# A nanobody against an anti-sigma factor antagonist

Target, an anti-sigma factor antagonist from the Bacteroidota/Chlorobiota group: MMKHSGIKVFRIHNPRATSTIAPEFRTLLIDEINLHPNETIAIDFSKVDYIDSSFIGSLVAAYKEAMPKNVKIKLFGTQERVESTFESTKLYTLFEIYKNFTQLKSKLEE

Starting nanobody: EVQLVESGGGVVQPGGSLRLSCAASGSISGIQPMAWYRQAPGKQRELVALIAADGFIKSADSVKGRFTISRVNAKDTVYLQMNSLRPEDTALYYCYMAKVGDDGYDEYWGQGTLVTVSS

Predicted starting complex, target first:
């Protein structure tokens, strides 16, 4: 976990974001949400080339936890296969999704 | 259970305007993400505009500057203001809601309202 311009960056290092890492990812992310209310967390998907329903469930659980704590969760760096999954599951209705961290930062300056 | 009912579709000349409404009813707790999709004959359904629970708005590039999504906070109603309409906007327009629950989210769709833009 790295802080950048008041934004905590949560990097996913495993190229396959699946049930094997979903429970640990959920726990770590929810802990950050509870420790840092009213902040923005950016999740870096740039190394991820596959995502499954178990990991999507972890993202939705984090969304539910973030709402009452005024924590914004934003995603960036999604590769084509992951973007296709977000389209079919309509996850973009829950999360802002950006091409890269630079694009994400430029929206915050608005 | 949630029900979505669209209204406001019709026939309009190019350059005209229409306002679509979507009323949501049923077991809805809090503000949920909502969106408008459209499907032209022979094409796949595509996102037109969305409004997130926190008020973030995103629109398809093809409608930016022409279509505006909005929500009335006191009611589970979203609007799509459609200006400068073009023949390629002709489609069946669907209301969509992602209702976040205990084990994920459920998807709800309206039956659609037809918009025809013809000279």

All structures are predicted, and every reported effect is computed from them rather than measured. Numbering is sequential along each chain, not by an antibody scheme.

The starting design sits across two helical stretches of the target and adjoining loops. Binder Tyr37, Tyr96 and Trp109 surround target Lys90, which forms a salt bridge with binder Glu107. Binder Leu47 and Leu50 lie against target Tyr92, and binder Pro33 against target Thr93 and Leu94. Further salt bridges join binder Asp54 to target Lys72 and binder Asp102 to target Lys64.

## CDR2 and the surroundings of target Lys90

The binder is changed by Phe56Arg, and predicted binding improves. The CDR2 phenylalanine rests against target Glu96. Arginine keeps that contact and adds a hydrogen bond to the backbone of target Tyr92, while binder Asp54 no longer sits close to the like-charged Glu96. A positive hydrogen-bond donor plausibly suits this acidic spot better. The mutation is carried forward.

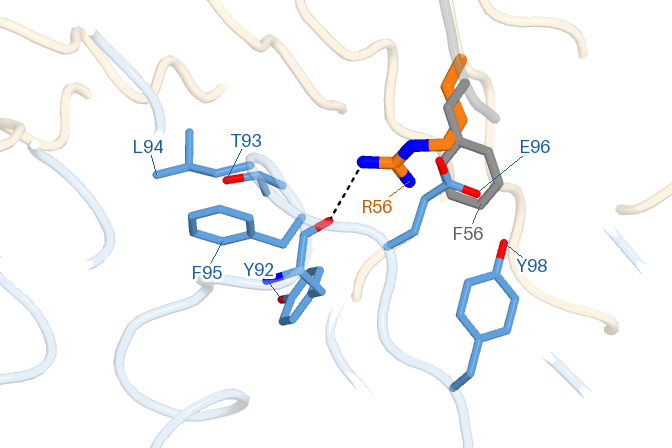
Phe56Arg beside target Tyr92 and Glu96, with the old side chain gray, the new one orange and target residues blue. Each close-up shows one of several predicted models, with close polar atoms joined by dashes; a bond that most other predictions lack is treated as absent in the text.

Bottom line on Asp54Trp with Tyr96Gln: much poorer predicted binding. The model finds no reliable placement for the binder. The mutations remove the charge paired with target Lys72 and the CDR3 ring beside target Lys90, and either loss could matter.

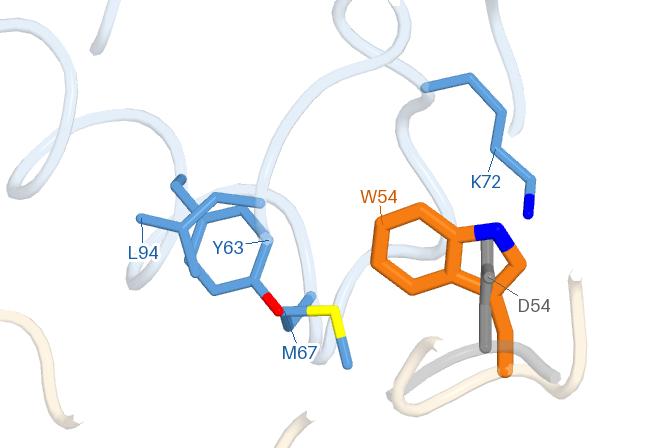
Asp54Trp overlaid on the earlier design's pose, near target Met67 and Lys72.

With Pro33Tyr and Tyr96Ser in place, the target is predicted to be engaged far less well than by the best design so far. The binding mode becomes uncertain. Tyrosine may be too large for the CDR1 proline's place against target Thr93 and Leu94, and serine offers target Lys90 little surface.

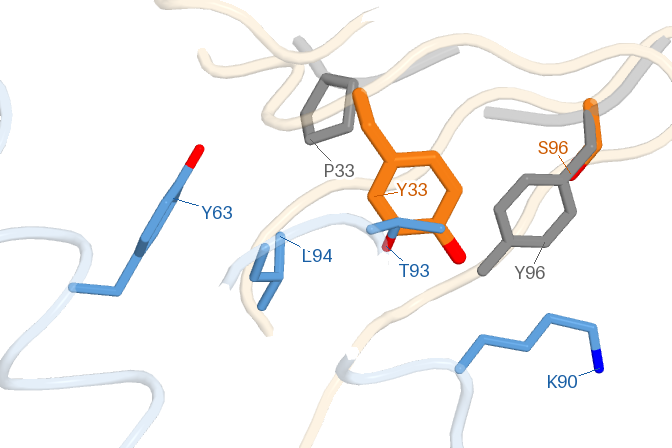
Pro33Tyr and Tyr96Ser overlaid on the earlier design's pose, with target Lys90, Thr93 and Leu94.

In our computational screen, Leu50Gly, Asp54Gly and Asp102Ile together are predicted to weaken binding sharply. No dependable complex emerges. The variant gives up the leucine against target Tyr92 and Thr93 and the acids paired with target Lys72 and Lys64, so the cause cannot be narrowed down.

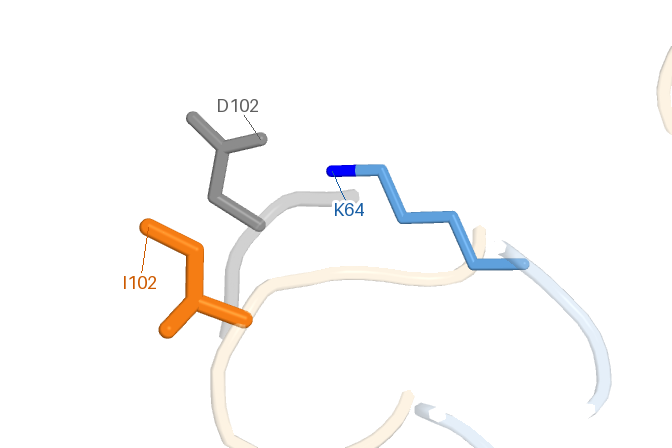
Asp102Ile overlaid on the earlier design's pose, beside target Lys64.

The binder is changed by Leu50Val and Arg56Leu, and predicted binding falls steeply. Its position on the target is unresolved. Valine has less reach toward target Tyr92, and a leucine side chain cannot replace the arginine's hydrogen bond to that residue's backbone.

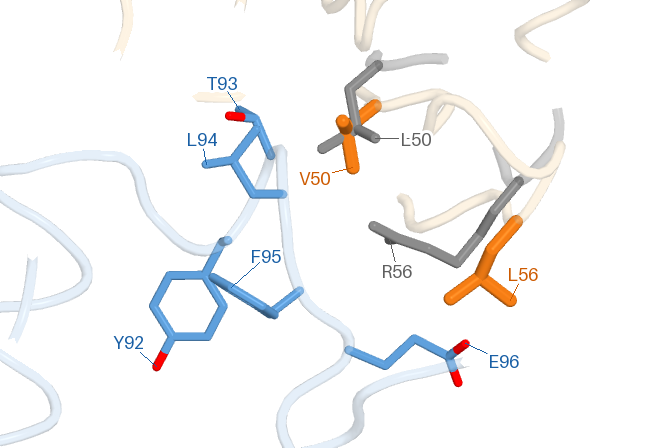
Arg56Leu and Leu50Val near target Tyr92, Thr93 and Glu96.

## CDR3 and its neighbouring loops

Bottom line on Ile57Leu, Asp103Arg and Gly104Asp: improved predicted binding. Binder position 57 stays off the target, and 104 still only grazes target Val60. Where Asp103 has no lasting contact, Arg103 reaches target Arg26 and Gly57. The added surface may help, but the contacts explain the gain poorly: the arginines share a charge, binder Pro33 leaves target Leu94, and binder Gly101 loses its backbone hydrogen bond to target Lys64. All three mutations are kept.

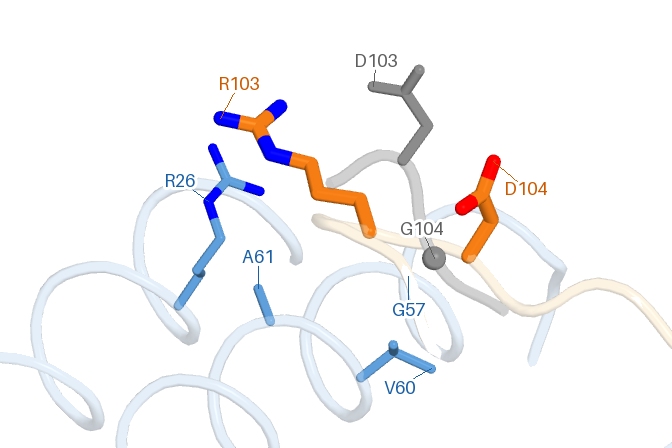
Asp103Arg and Gly104Asp with target Arg26, Gly57 and Val60.

With Lys58Leu and Asp104Ser in place, modelled engagement is far worse than for the best design so far. No placement is convincing. The original residues only brush target Tyr92 and Val60, respectively, so direct contacts do not account for the drop.

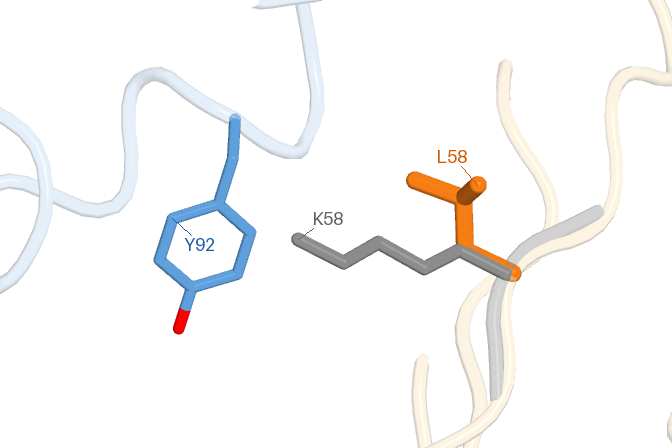
Lys58Leu overlaid on the earlier design's pose, near target Tyr92.

In our computational screen, Ala98Phe is predicted to leave binding about unchanged. The CDR3 alanine hardly reaches target Thr93 and Leu94, whereas the ring lies against both and against target Lys90. Binder Pro33 regains target Leu94, and binder Arg103 leaves target Gly57. The fuller packing brings no net benefit, and the mutation is set aside.

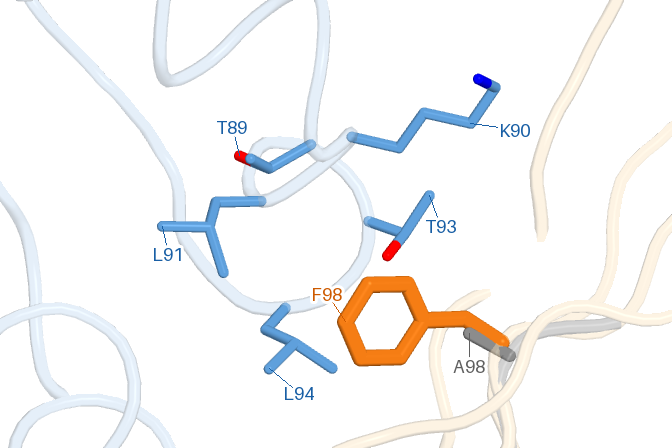
Ala98Phe among target Lys90, Thr93 and Leu94.

The binder is changed by Ala52Gly and Ala53Gly, and predicted binding is enhanced. Before and after, position 52 skims target Thr93, and 53 skims target Tyr63 and Met67. The gains are elsewhere: binder Pro33 meets target Leu94, binder Asp54 meets target Met67, and binder Arg56 hydrogen-bonds to the backbone of target Phe95. Smaller, more flexible residues may let CDR2 settle closer. Both glycines stay.

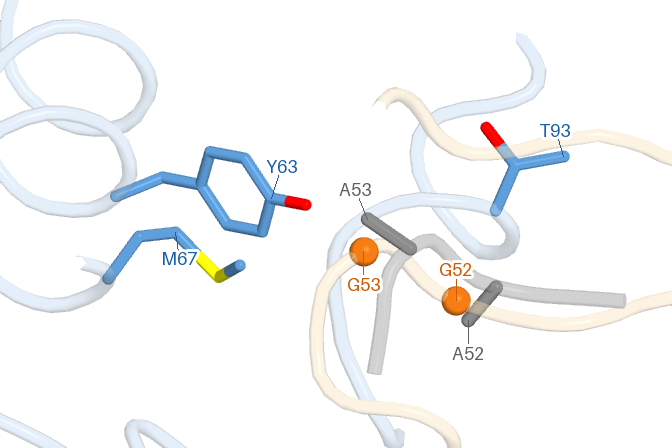
Ala53Gly and Ala52Gly facing target Tyr63, Met67 and Thr93.

Bottom line on Gln32Asn with Ala98Phe: better predicted binding. CDR1 position 32 makes no lasting contact in either form, while the ring at 98 now nestles against target Lys90, Leu91 and Leu94. Binder Ile31 gains a backbone hydrogen bond to target Tyr63 and contact with Met67. Binder Val100 shifts from target Leu94 to Lys64, and binder Arg56 and Arg103 let go of target Phe95 and Gly57, respectively. Since Ala98Phe alone was neutral earlier, the gain may involve Asn32, the CDR2 glycines or both. This becomes the best design so far.

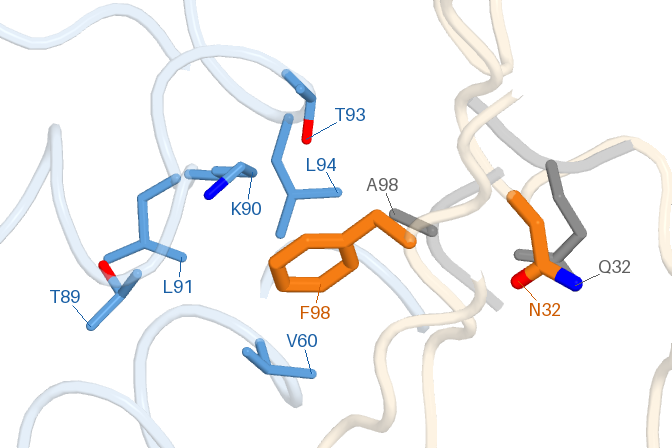
Ala98Phe and Gln32Asn, with target Lys90, Leu91 and Leu94.

## The lysine contacts and the helix around target Tyr63

With Tyr96Leu and Asp102Ile in place, predicted engagement is far below that of the best design so far. The model cannot dock the variant with confidence. Aliphatic side chains replace the ring beside target Lys90 and the acid paired with target Lys64, probably suiting these positive charges less well.

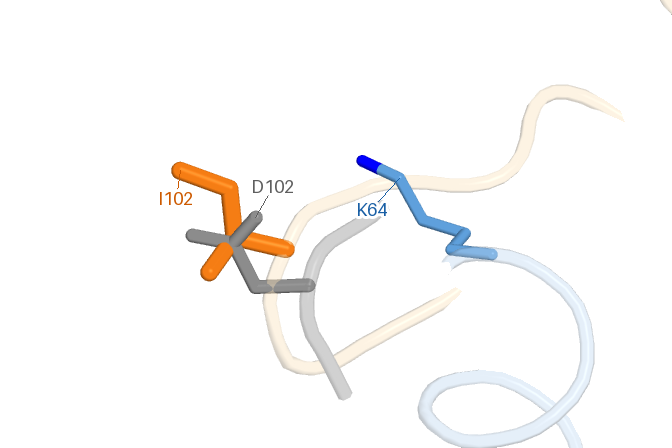
Asp102Ile next to target Lys64.

In our computational screen, Ile31Met, Pro33Leu and Asp54Glu are predicted to weaken binding greatly. No trustworthy pose results. The original residues meet target Tyr63, Lys64 and Met67 (binder 31), Thr93 and Leu94 (binder 33), and Met67 and Lys72 (binder 54). Charge is preserved, so longer side chains or the loss of proline's rigidity may be responsible.

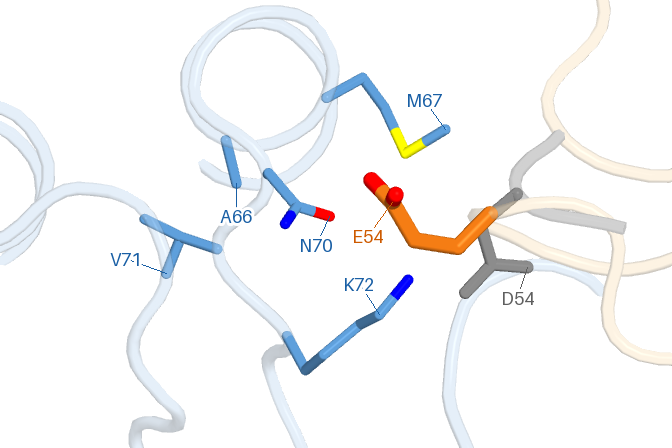
Asp54Glu overlaid on the earlier design's pose, near target Met67 and Lys72.

The binder is changed by Arg56Lys and Gly101Pro, and predicted binding is badly impaired. The complex is left undefined. Lysine keeps the charge but may not reproduce arginine's hydrogen bonds to the backbone of target Tyr92 and Thr93. Proline could also distort CDR3 where glycine passes target Val60 and Lys64.

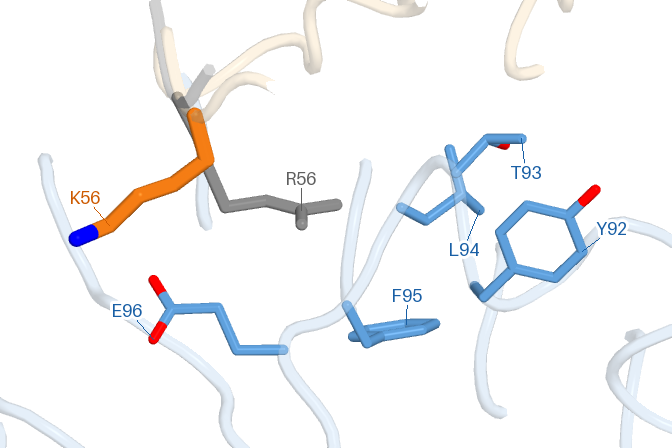
Arg56Lys with target Tyr92, Thr93 and Glu96.

Bottom line on Ile31Met with Arg103Pro: far poorer predicted binding. Methionine retains the isoleucine's contacts, but proline loses target Arg26, and the salt bridge from neighbouring Asp102 to target Lys64 disappears. Binder Tyr105 moves against target Ile56 and Val60 without making up the loss. Proline reshaping CDR3 is a plausible cause.

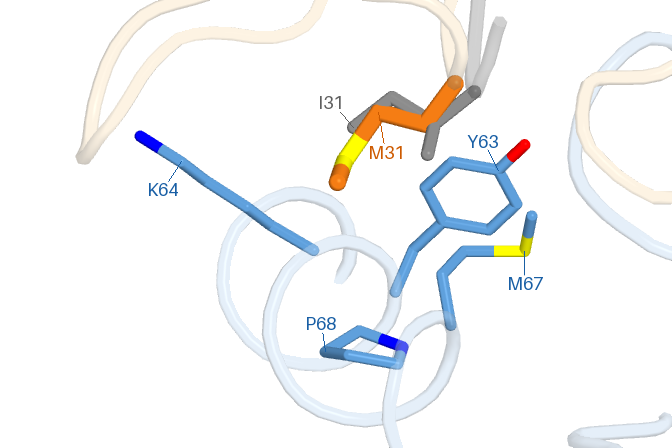
Ile31Met beside target Tyr63, Lys64 and Met67.

## CDR3 and the target surface from Thr89 to Glu96

With Tyr105Arg in place, the target is predicted to be held much less well than by the best design so far. Tyrosine lightly touches target Ile56, Val60 and Thr89, while arginine finds no stable partner. A charge probably suits this largely nonpolar patch poorly, though such light contacts hardly explain so large a drop.

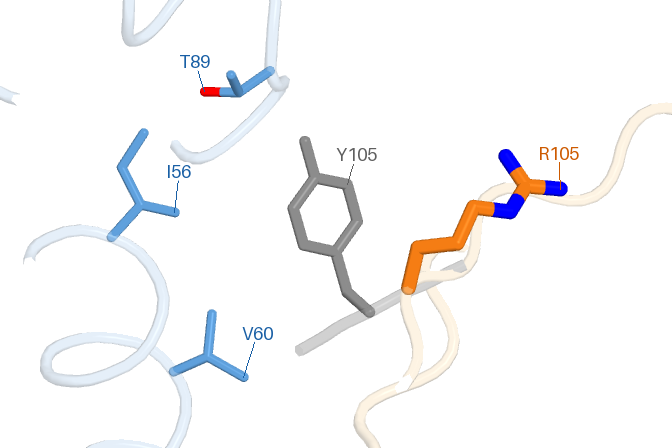
Tyr105Arg near target Ile56, Val60 and Thr89.

In our computational screen, Leu50Met, Arg56Met and Arg103Asn are predicted to weaken binding. Binder Met50 keeps target Thr93 but loses Tyr92. Binder Met56 lies along target Thr93, Phe95 and Glu96 without the backbone hydrogen bonds, and binder Asp54 again sits near Glu96. Binder Asn103 has only glancing contact with target Arg26, Gly57 and Ala61. Nonpolar contact at 56 may be a poor substitute for arginine, though it is not tested alone.

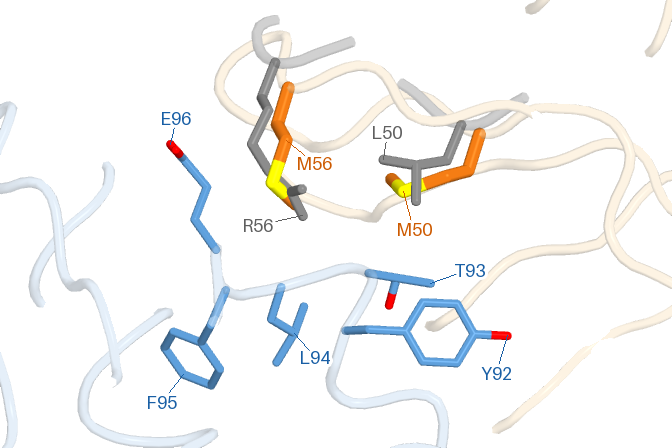
Arg56Met and Leu50Met along target Tyr92, Thr93, Phe95 and Glu96.

The binder is changed by Tyr96Glu, Phe98Val and Gly101Ser, and predicted binding suffers heavily. Binder Glu96 forms a salt bridge with target Lys90, but Val98 reaches only target Thr93, and Ser101, like glycine, just skims target Val60 and Lys64. Binder Ile31 loses target Tyr63 and Met67, and binder Pro33 loses target Leu94, while binder Arg56, Val100 and Arg103 recover earlier contacts. The new ion pair apparently cannot offset the lost packing.

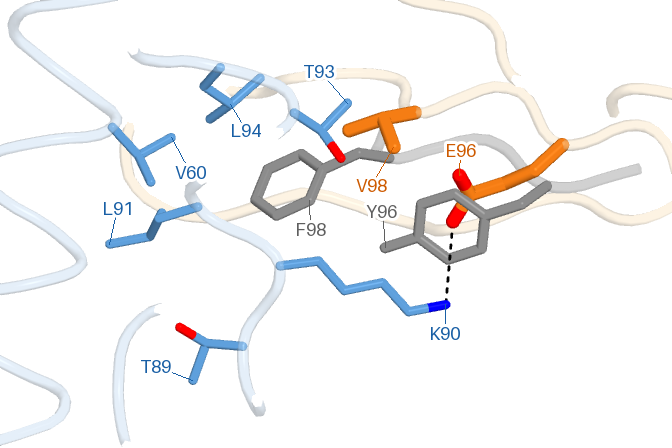
Phe98Val and Tyr96Glu with target Lys90, Leu91, Thr93 and Leu94.

Bottom line on Phe98Ala with Glu107Asp: much weaker predicted binding. Alanine gives up the ring's close fit against target Lys90, Leu91 and Leu94, and the shorter aspartate no longer pairs with Lys90. Binder Leu50 loses target Tyr92. Binder Ile31 again loses target Tyr63 and Met67 as binder Arg56, Val100 and Arg103 recover earlier contacts, suggesting that the ring influences how the whole binder sits.

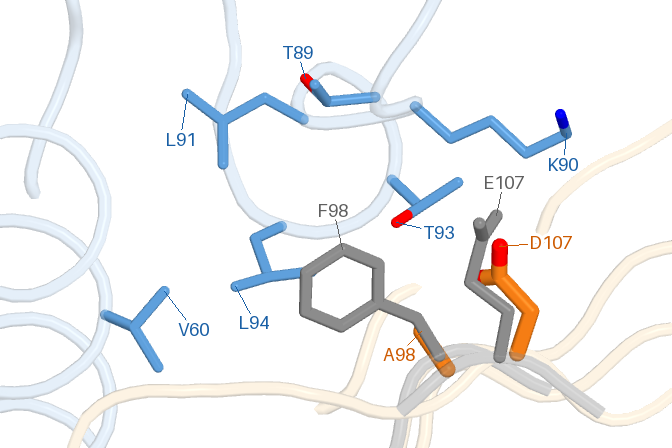
Phe98Ala and Glu107Asp with target Lys90, Leu91 and Leu94.

## The final design and what the target wants

The best design overall carries Gln32Asn, Ala52Gly, Ala53Gly, Phe56Arg, Ile57Leu, Ala98Phe, Asp103Arg and Gly104Asp. Its interface is modelled with confidence, and it is predicted to bind far better than the start.

Final nanobody: EVQLVESGGGVVQPGGSLRLSCAASGSISGINPMAWYRQAPGKQRELVALIGGDGRLKSADSVKGRFTISRVNAKDTVYLQMNSLRPEDTALYYCYMFKVGDRDYDEYWGQGTLVTVSS

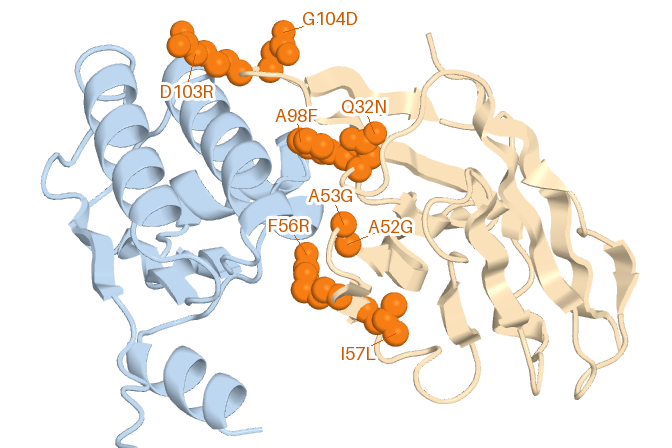
The final complex, with the target pale blue, the binder pale orange and side chains that differ from the start as orange spheres.

The predictions favor enclosing target Lys90 with aromatic side chains (binder Tyr37, Tyr96, Phe98 and Trp109) and reaching its charge with Glu107. Target Tyr92 to Leu94 suits a compact proline at binder 33 and leucine at 50. Arginine at 56, which bonds to the target backbone beside Glu96, is the one improvement shown in isolation.

Along the helix bearing target Tyr63 and Met67, the favored binder has Ile31 and Val100 for packing and glycines at 52 and 53. Aspartates at 54 and 102 pair with target Lys72 and Lys64, and Arg103 is accommodated despite nearby target Arg26.

The predictions argue against arginine at binder 105. More tentatively, because the mutations come in groups, they disfavor proline at 101 or 103, larger residues at 33, and replacing Leu50, Arg56, the rings at 96 and 98, or the acids that face the target's lysines.